Student: The target is an ABM domain-containing protein from Gammaproteobacteria: MSNQVFNTVKVQAAPGCSDELGKQLQKIVDTLRELPGCDSYMVDRCPEDDTRWTVSAHWQSEAAMQAHFNCPEVQGFIGLIDSRLANAVDFNSFPIV

The starting binder is a nanobody, numbered sequentially along its chain: QLQLVESGGGLVQAGGSLRLSCTASGFIFAMGWFRQGPGKEREFVASIRWTDGITYYADSVKGRFTISRDNAKNTLYLQMNSLKSEDTAVYYCATFRLFTLGEYTESDVGLWGKGTRVTVSS

Here is the predicted structure of the unmutated complex.
Amino acid sequence: MSNQVFNTVKVQAAPGCSDELGKQLQKIVDTLRELPGCDSYMVDRCPEDDTRWTVSAHWQSEAAMQAHFNCPEVQGFIGLIDSRLANAVDFNSFPIV
Amino acid sequence: QLQLVESGGGLVQAGGSLRLSCTASGFIFAMGWFRQGPGKEREFVASIRWTDGITYYADSVKGRFTISRDNAKNTLYLQMNSLKSEDTAVYYCATFRLFTLGEYTESDVGLWGKGTRVTVSS
Repeated sequence: MSNQVFNTVKVQAAPGCSDELGKQLQKIVDTLRELPGCDSYMVDRCPEDDTRWTVSAHWQSEAAMQAHFNCPEVQGFIGLIDSRLANAVDFNSFPIV
Repeated sequence: QLQLVESGGGLVQAGGSLRLSCTASGFIFAMGWFRQGPGKEREFVASIRWTDGITYYADSVKGRFTISRDNAKNTLYLQMNSLKSEDTAVYYCATFRLFTLGEYTESDVGLWGKGTRVTVSS
């Protein structure tokens, strides 16, 4: 069995802020994509509700995924709440059995 | 990988103090404490954001409880002063996965500790 590891971050835009939120999400992801062990890091806008965004990443190993959570750039997701661009940020990680 | 180990509960007289600890393994964005009193729903007590130290408190504990962390030890603390019988509860350490402004709810929690019992005798 392959050992695929991925994480998602679901972000709810504050009213009127979804376009700017998307720009900031892309800036954060562009930096994180360069980290060791990252296979992909993507930002997707929900087609049915343009105020919702999903960020997803796939990693070569659980160790690489966990190490990236310690990078300062990951705190940028939490900073979206402080800047009032987002109302909610939801982190999930899915280790493969 | 992320694990929470709590300590510090016990029996204390009203007006007394107690300090709870919770050691985490792994990465933390924010941590906090919830409590469940006899016959009650589990309720938010306090939280702290790990990177910048920003804290939130339930109104019922403001001025009496202080949440803090030690980044080097990856340890969360709750200093409980001026304890009242109403503070009797099982206290749970928690990490958060869902972030919003203000107080957290149970649905925001990613991982729970096993709980430590605090009994305040009147």

How does it sit?

Tutor: All structures and binding outcomes here are computed, with none measured at the bench. Against the target's helices, binder F27 touches F69 and N70, and binder F29 fills a hydrophobic patch. Binder R49 pairs with target D82, which also has the like-charged binder D52 nearby. Binder residues 97 to 100 follow a target strand, hydrogen bonding backbone to backbone.

Student: That is our first template, the running best. Binder F29 touches target F69, V74, I78 and F91; binder R97 forms a salt bridge with target D90 and a backbone bond with F91. After F to L at position 29 and R to K at position 97, is binding more or less avid?

Tutor: Less avid, the predictions suggest. The mutant has no reliable placement. Hydrophobicity and charge are both conserved, so shape may matter at either position.

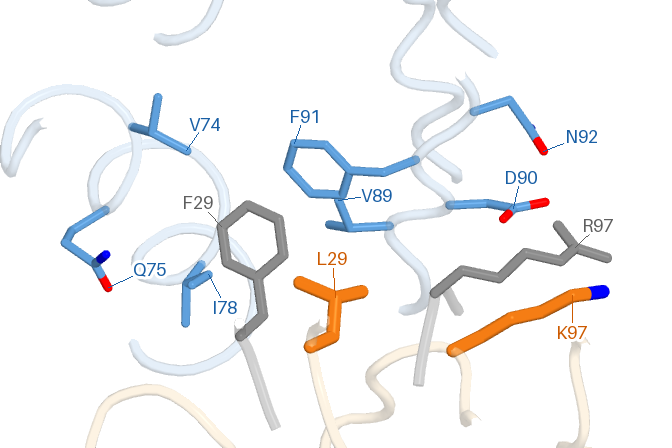
F to L at 29 and R to K at 97, old side chains gray and new orange, with target I78, D90 and F91 in blue. Here and below, any dashes link polar atoms that lie close in one sampled model; the discussion ignores those that don't recur across predictions.

Student: Evaluate R to F at position 49, the partner of target D82.

Tutor: It is predicted to underperform the template. Its contacts are uncertain, but phenylalanine cannot form a salt bridge.

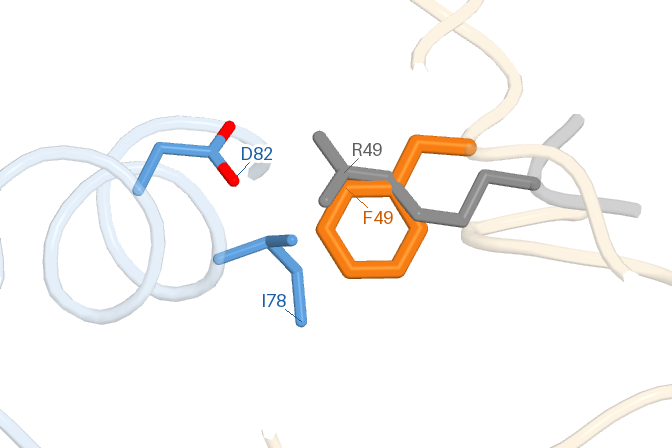
R to F at 49, with target I78 and D82.

Student: Describe the affinity change from F to V at position 29, in the hydrophobic patch.

Tutor: Predicted affinity falls. No clear pose emerges; valine is probably too small to span the patch.

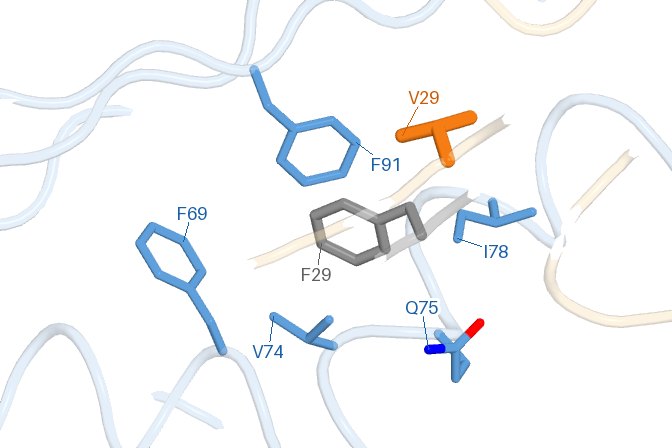
F to V at 29, with target F69, V74, I78 and F91.

Student: Binder R97 pairs with target D90, while binder F99 rests on target F91 and bonds to V89's backbone. With R to I at position 97 and F to L at position 99, is binding tighter or looser?

Tutor: Looser, as modelled, with no dependable pose. Losing the charge pair is a plausible cause, though either replacement could contribute.

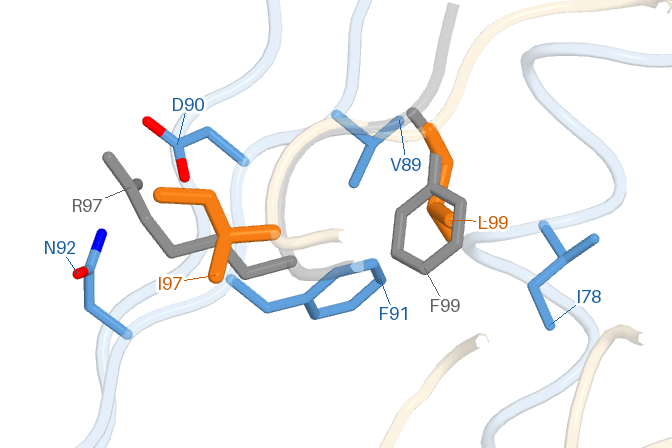
R to I at 97 and F to L at 99, with target V89, D90 and F91.

Student: Binder L98 leans on target D90. How does L to Y at position 98 compare, combined with F to D at position 29 in the patch?

Tutor: The mutant is expected to fall far short of the template. Its placement is unresolved, but burying a carboxylate among hydrophobic residues would probably be costly.

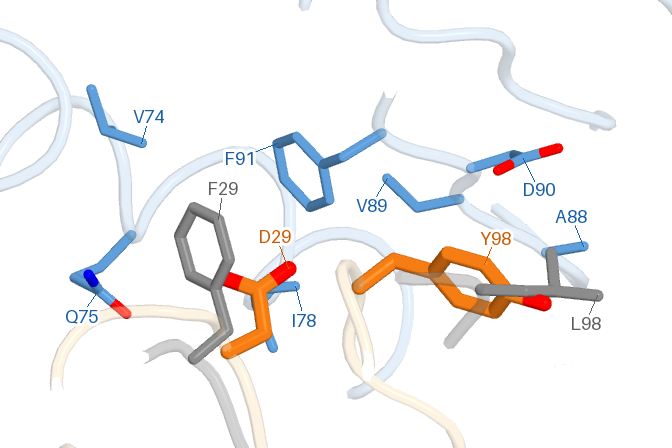
F to D at 29 and L to Y at 98, overlaid on the template's pose, with target I78, D90 and F91.

Student: What happens to affinity with R to N at position 49, opposite target D82?

Tutor: Predicted affinity drops. The contacts cannot be trusted, but a short, neutral polar group seems a poor substitute for arginine.

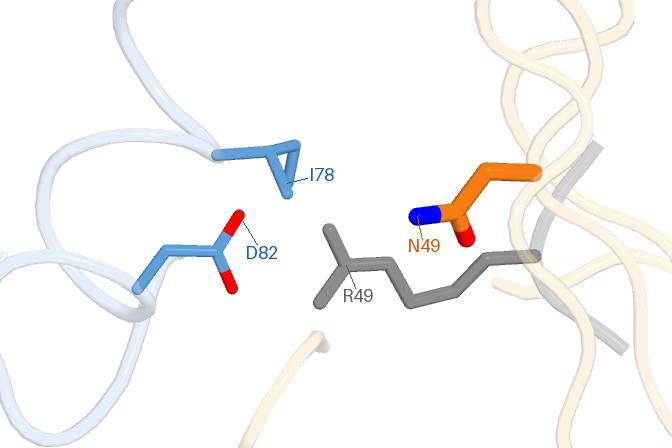
R to N at 49, with target I78 and D82.

Student: Binder T51 touches target Q75, and binder F99 target F91. After T to Y at position 51 and F to S at position 99, does it bind more or less avidly?

Tutor: Less avidly, by prediction, and without a settled pose. Serine may give up hydrophobic contact, or tyrosine may crowd the helix.

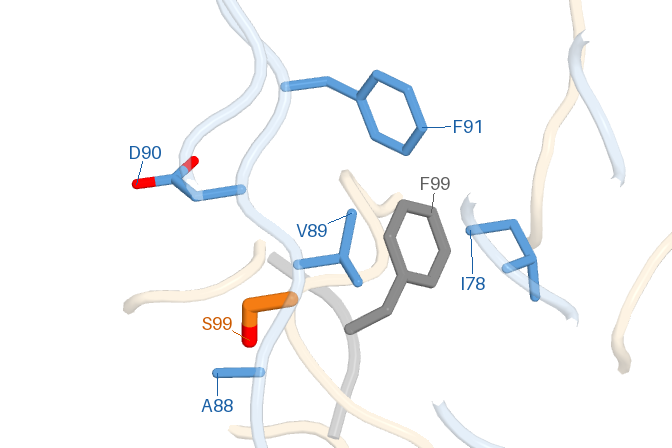
F to S at 99, overlaid on the template's pose, with target I78, V89 and F91.

Student: Evaluate F to G at position 29 with R to S at position 49, which face the patch and target D82 respectively.

Tutor: The computed result is far below the template. No convincing arrangement appears, perhaps because a hydrophobic anchor and a salt bridge vanish together.

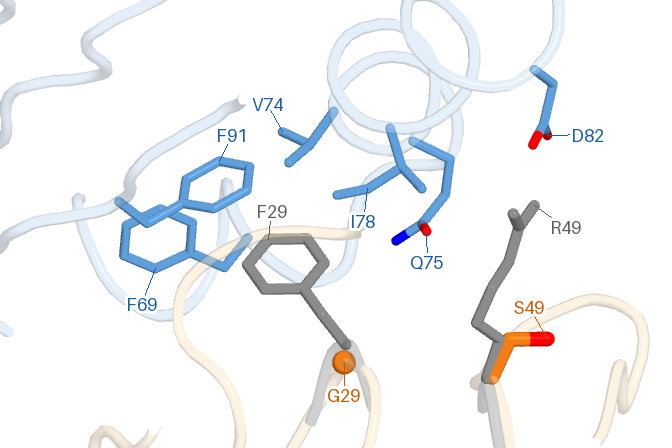
F to G at 29 and R to S at 49, overlaid on the template's pose, with target F69, I78 and D82.

Student: Describe the effect of R to G at position 97, which holds target D90 and F91.

Tutor: Predicted affinity falls sharply, and the pose is uncertain. Glycine removes the charge, and its flexibility may also loosen the backbone pairing.

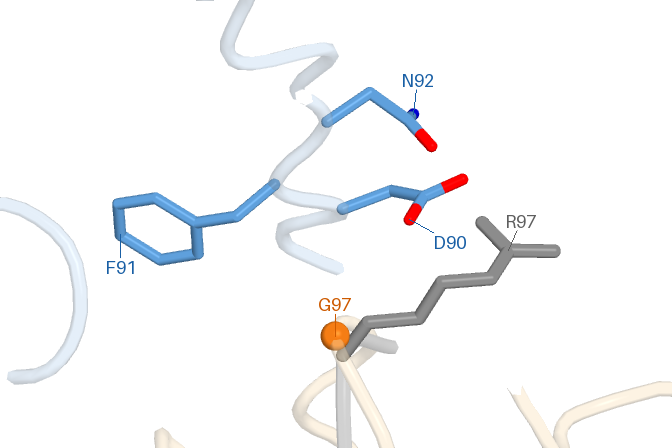
R to G at 97, with target D90, F91 and N92.

Student: Take F to I at position 29, in the patch, and L to G at position 98, beside target D90. More avid or less?

Tutor: Less, the predictions indicate. With no trustworthy contacts, I can only infer that isoleucine covers the patch poorly or glycine slackens the loop.

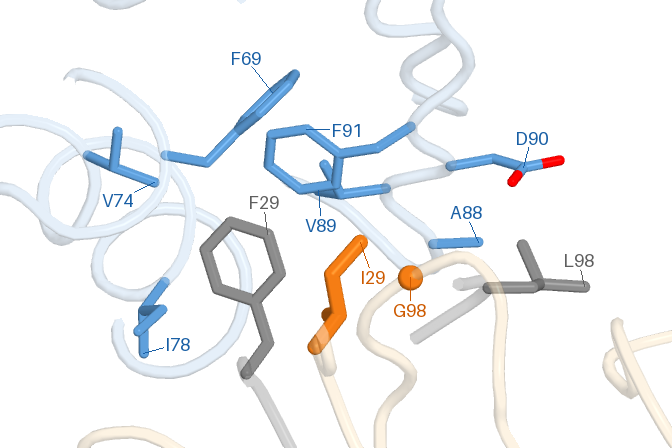
F to I at 29 and L to G at 98, with target F69, D90 and F91.

Student: How does F to A at position 99, against target F91, compare with the template?

Tutor: It is expected to do worse. Its position is unclear, but alanine can still make backbone bonds, so lost side-chain packing is the likely cause.

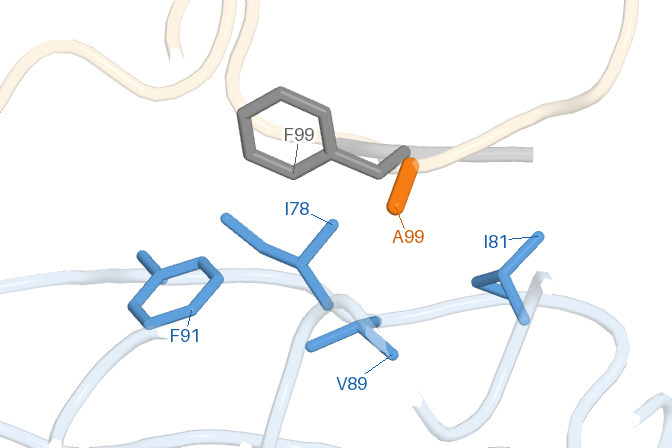
F to A at 99, with target I78, V89 and F91.

Student: What about affinity after R to Y at position 49 and L to V at position 98, the neighbours of target D82 and D90?

Tutor: Predicted affinity declines, with no firm pose. That fits the other mutants lacking binder R49, although valine may share the blame.

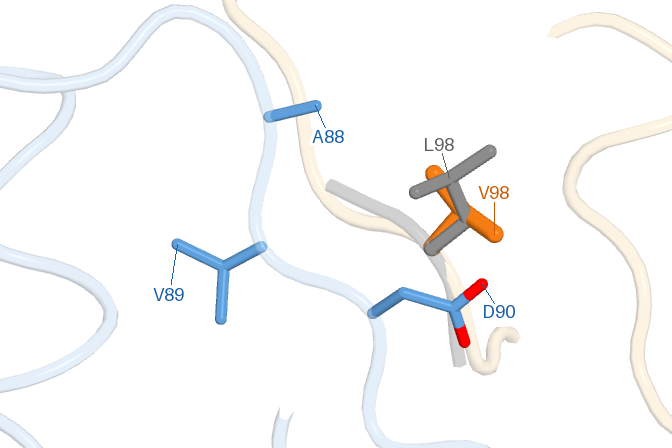
L to V at 98, with target A88, V89 and D90.

Student: After L to R at position 98, which lies against target D90, does it bind more or less avidly?

Tutor: Far more avidly, as predicted, and this becomes the template. Binder R98 still lies against target D90. A positive charge probably suits that acidic neighbour, though no new salt bridge is modelled.

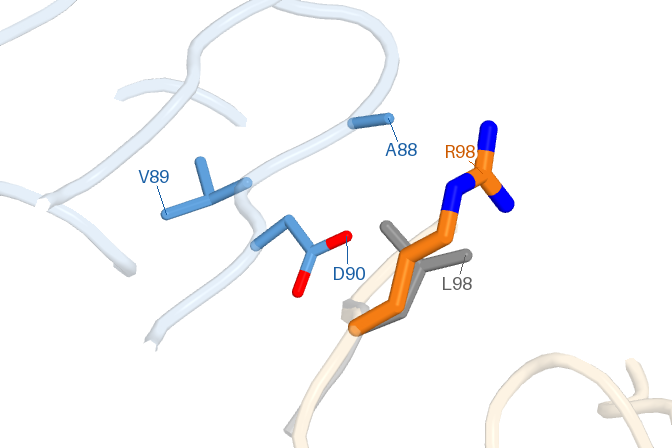
L to R at 98, with target A88, V89 and D90.

Student: Evaluate T to S at position 105, where threonine makes no lasting target contact.

Tutor: It is predicted to roughly match the template, which stays. Serine makes no lasting contact either, presumably explaining the indifference.

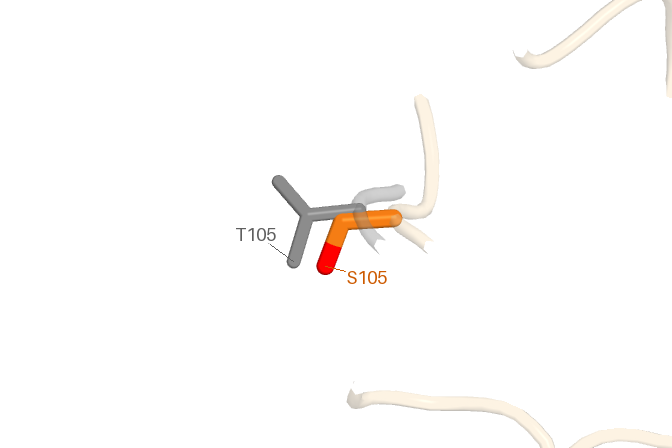
T to S at 105, with no target residue near enough to draw.

Student: In this template, binder F29 touches target F69, V74 and F91, and binder F99 touches target I78 and F91. Describe F to H at position 29 with F to W at position 99.

Tutor: Predicted affinity falls steeply. Histidine retains only target F91, whereas tryptophan keeps the old contacts and backbone bond. That suggests polar histidine serves the patch badly, but tryptophan's bulk could also hurt.

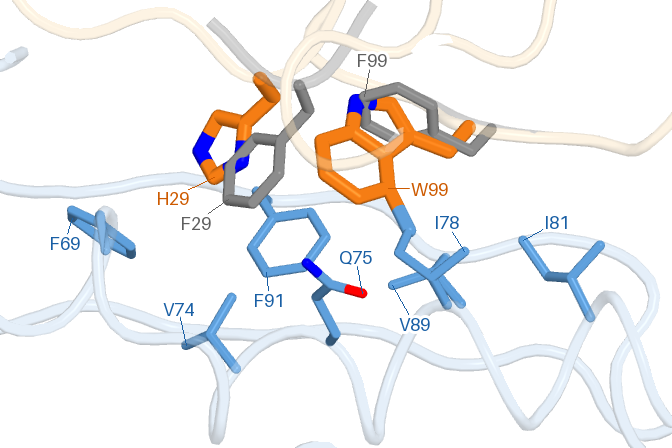
F to H at 29 and F to W at 99, with target F69, V74, I78 and F91.

Student: And R to W at position 98, by target D90, with F to L at position 99, by target I78 and F91? Tighter or looser?

Tutor: Much looser, by prediction, with no credible pose. Removing the favorable arginine probably matters, though leucine's share is unknown.

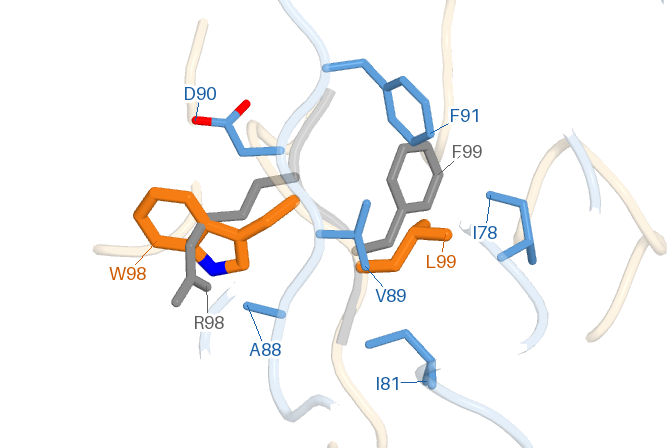
R to W at 98 and F to L at 99, with target I78, D90 and F91.

Student: Binder T51 now touches and hydrogen bonds to target Q75. Evaluate T to D at position 51 with F to M at position 99, against target I78 and F91.

Tutor: It is predicted to outperform the template, and both replacements carry forward. Aspartate touches target Q75 without the hydrogen bond. Methionine keeps target F91 and the V89 backbone bond but loses I78, while binder R98 gains target A88. A flexible methionine may let the loop settle, but the contacts do not clearly explain the gain.

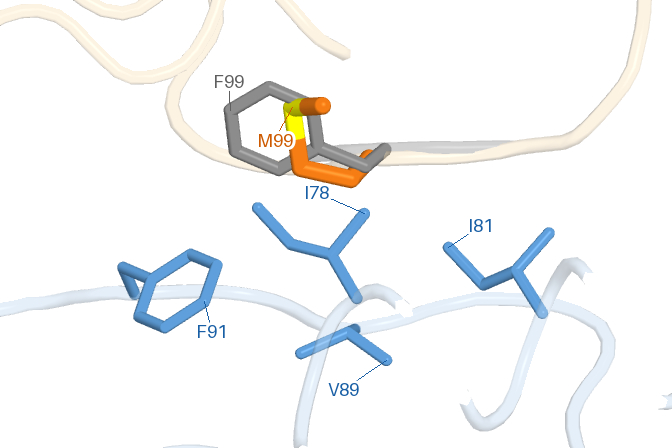
F to M at 99, with target I78, I81, V89 and F91.

Student: Binder F29 now touches target F69, I78 and F91, and binder D51 target Q75. Describe the change from F to W at position 29 with D to T at position 51.

Tutor: Predicted affinity rises, making this the template. Tryptophan contacts target F69, V74 and F91, threonine stays on target Q75, and binder M99 gains target I78. The larger ring may fill the patch better, though neither replacement is isolated.

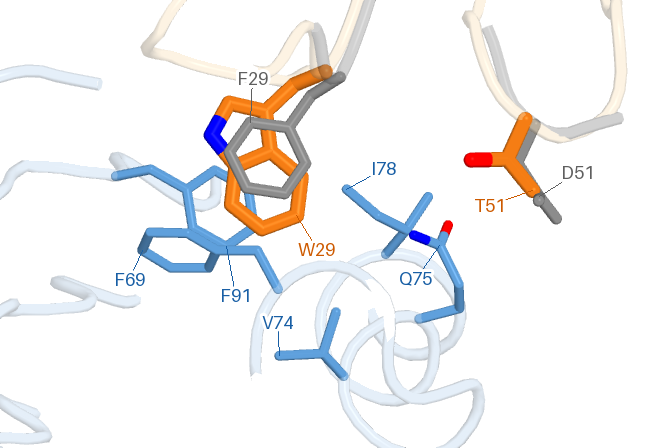
F to W at 29 and D to T at 51, with target F69, V74, Q75 and F91.

Student: Which design ranks highest overall?

Tutor: That mutant, predicted to bind far better than the start, from which it differs by W29, R98 and M99: QLQLVESGGGLVQAGGSLRLSCTASGFIWAMGWFRQGPGKEREFVASIRWTDGITYYADSVKGRFTISRDNAKNTLYLQMNSLKSEDTAVYYCATFRRMTLGEYTESDVGLWGKGTRVTVSS

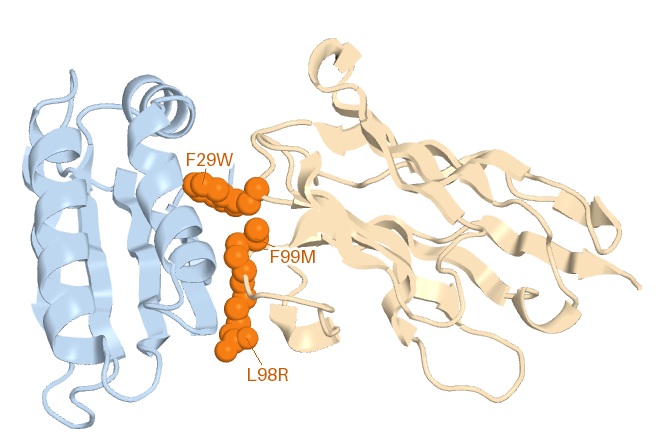
The final complex, target pale blue and binder pale orange, with side chains that differ from the start as orange spheres.

Student: What does this target want from a binder?

Tutor: The predictions favor a large hydrophobic aromatic at binder position 29, against target F69, V74 and F91. They favor arginine at binder 49 for target D82, and at binder 97 and 98 around target D90, with 98 giving the clearest single gain. Binder 97 and 99 pair with the target's strand, and 99 suits methionine or phenylalanine against target I78 and F91. Binder F27, T51, T100 and L101 supply the surrounding contacts.

They disfavor smaller or polar residues at binder 29, small ones at 99, glycine along the paired stretch, and giving up any of those three arginines.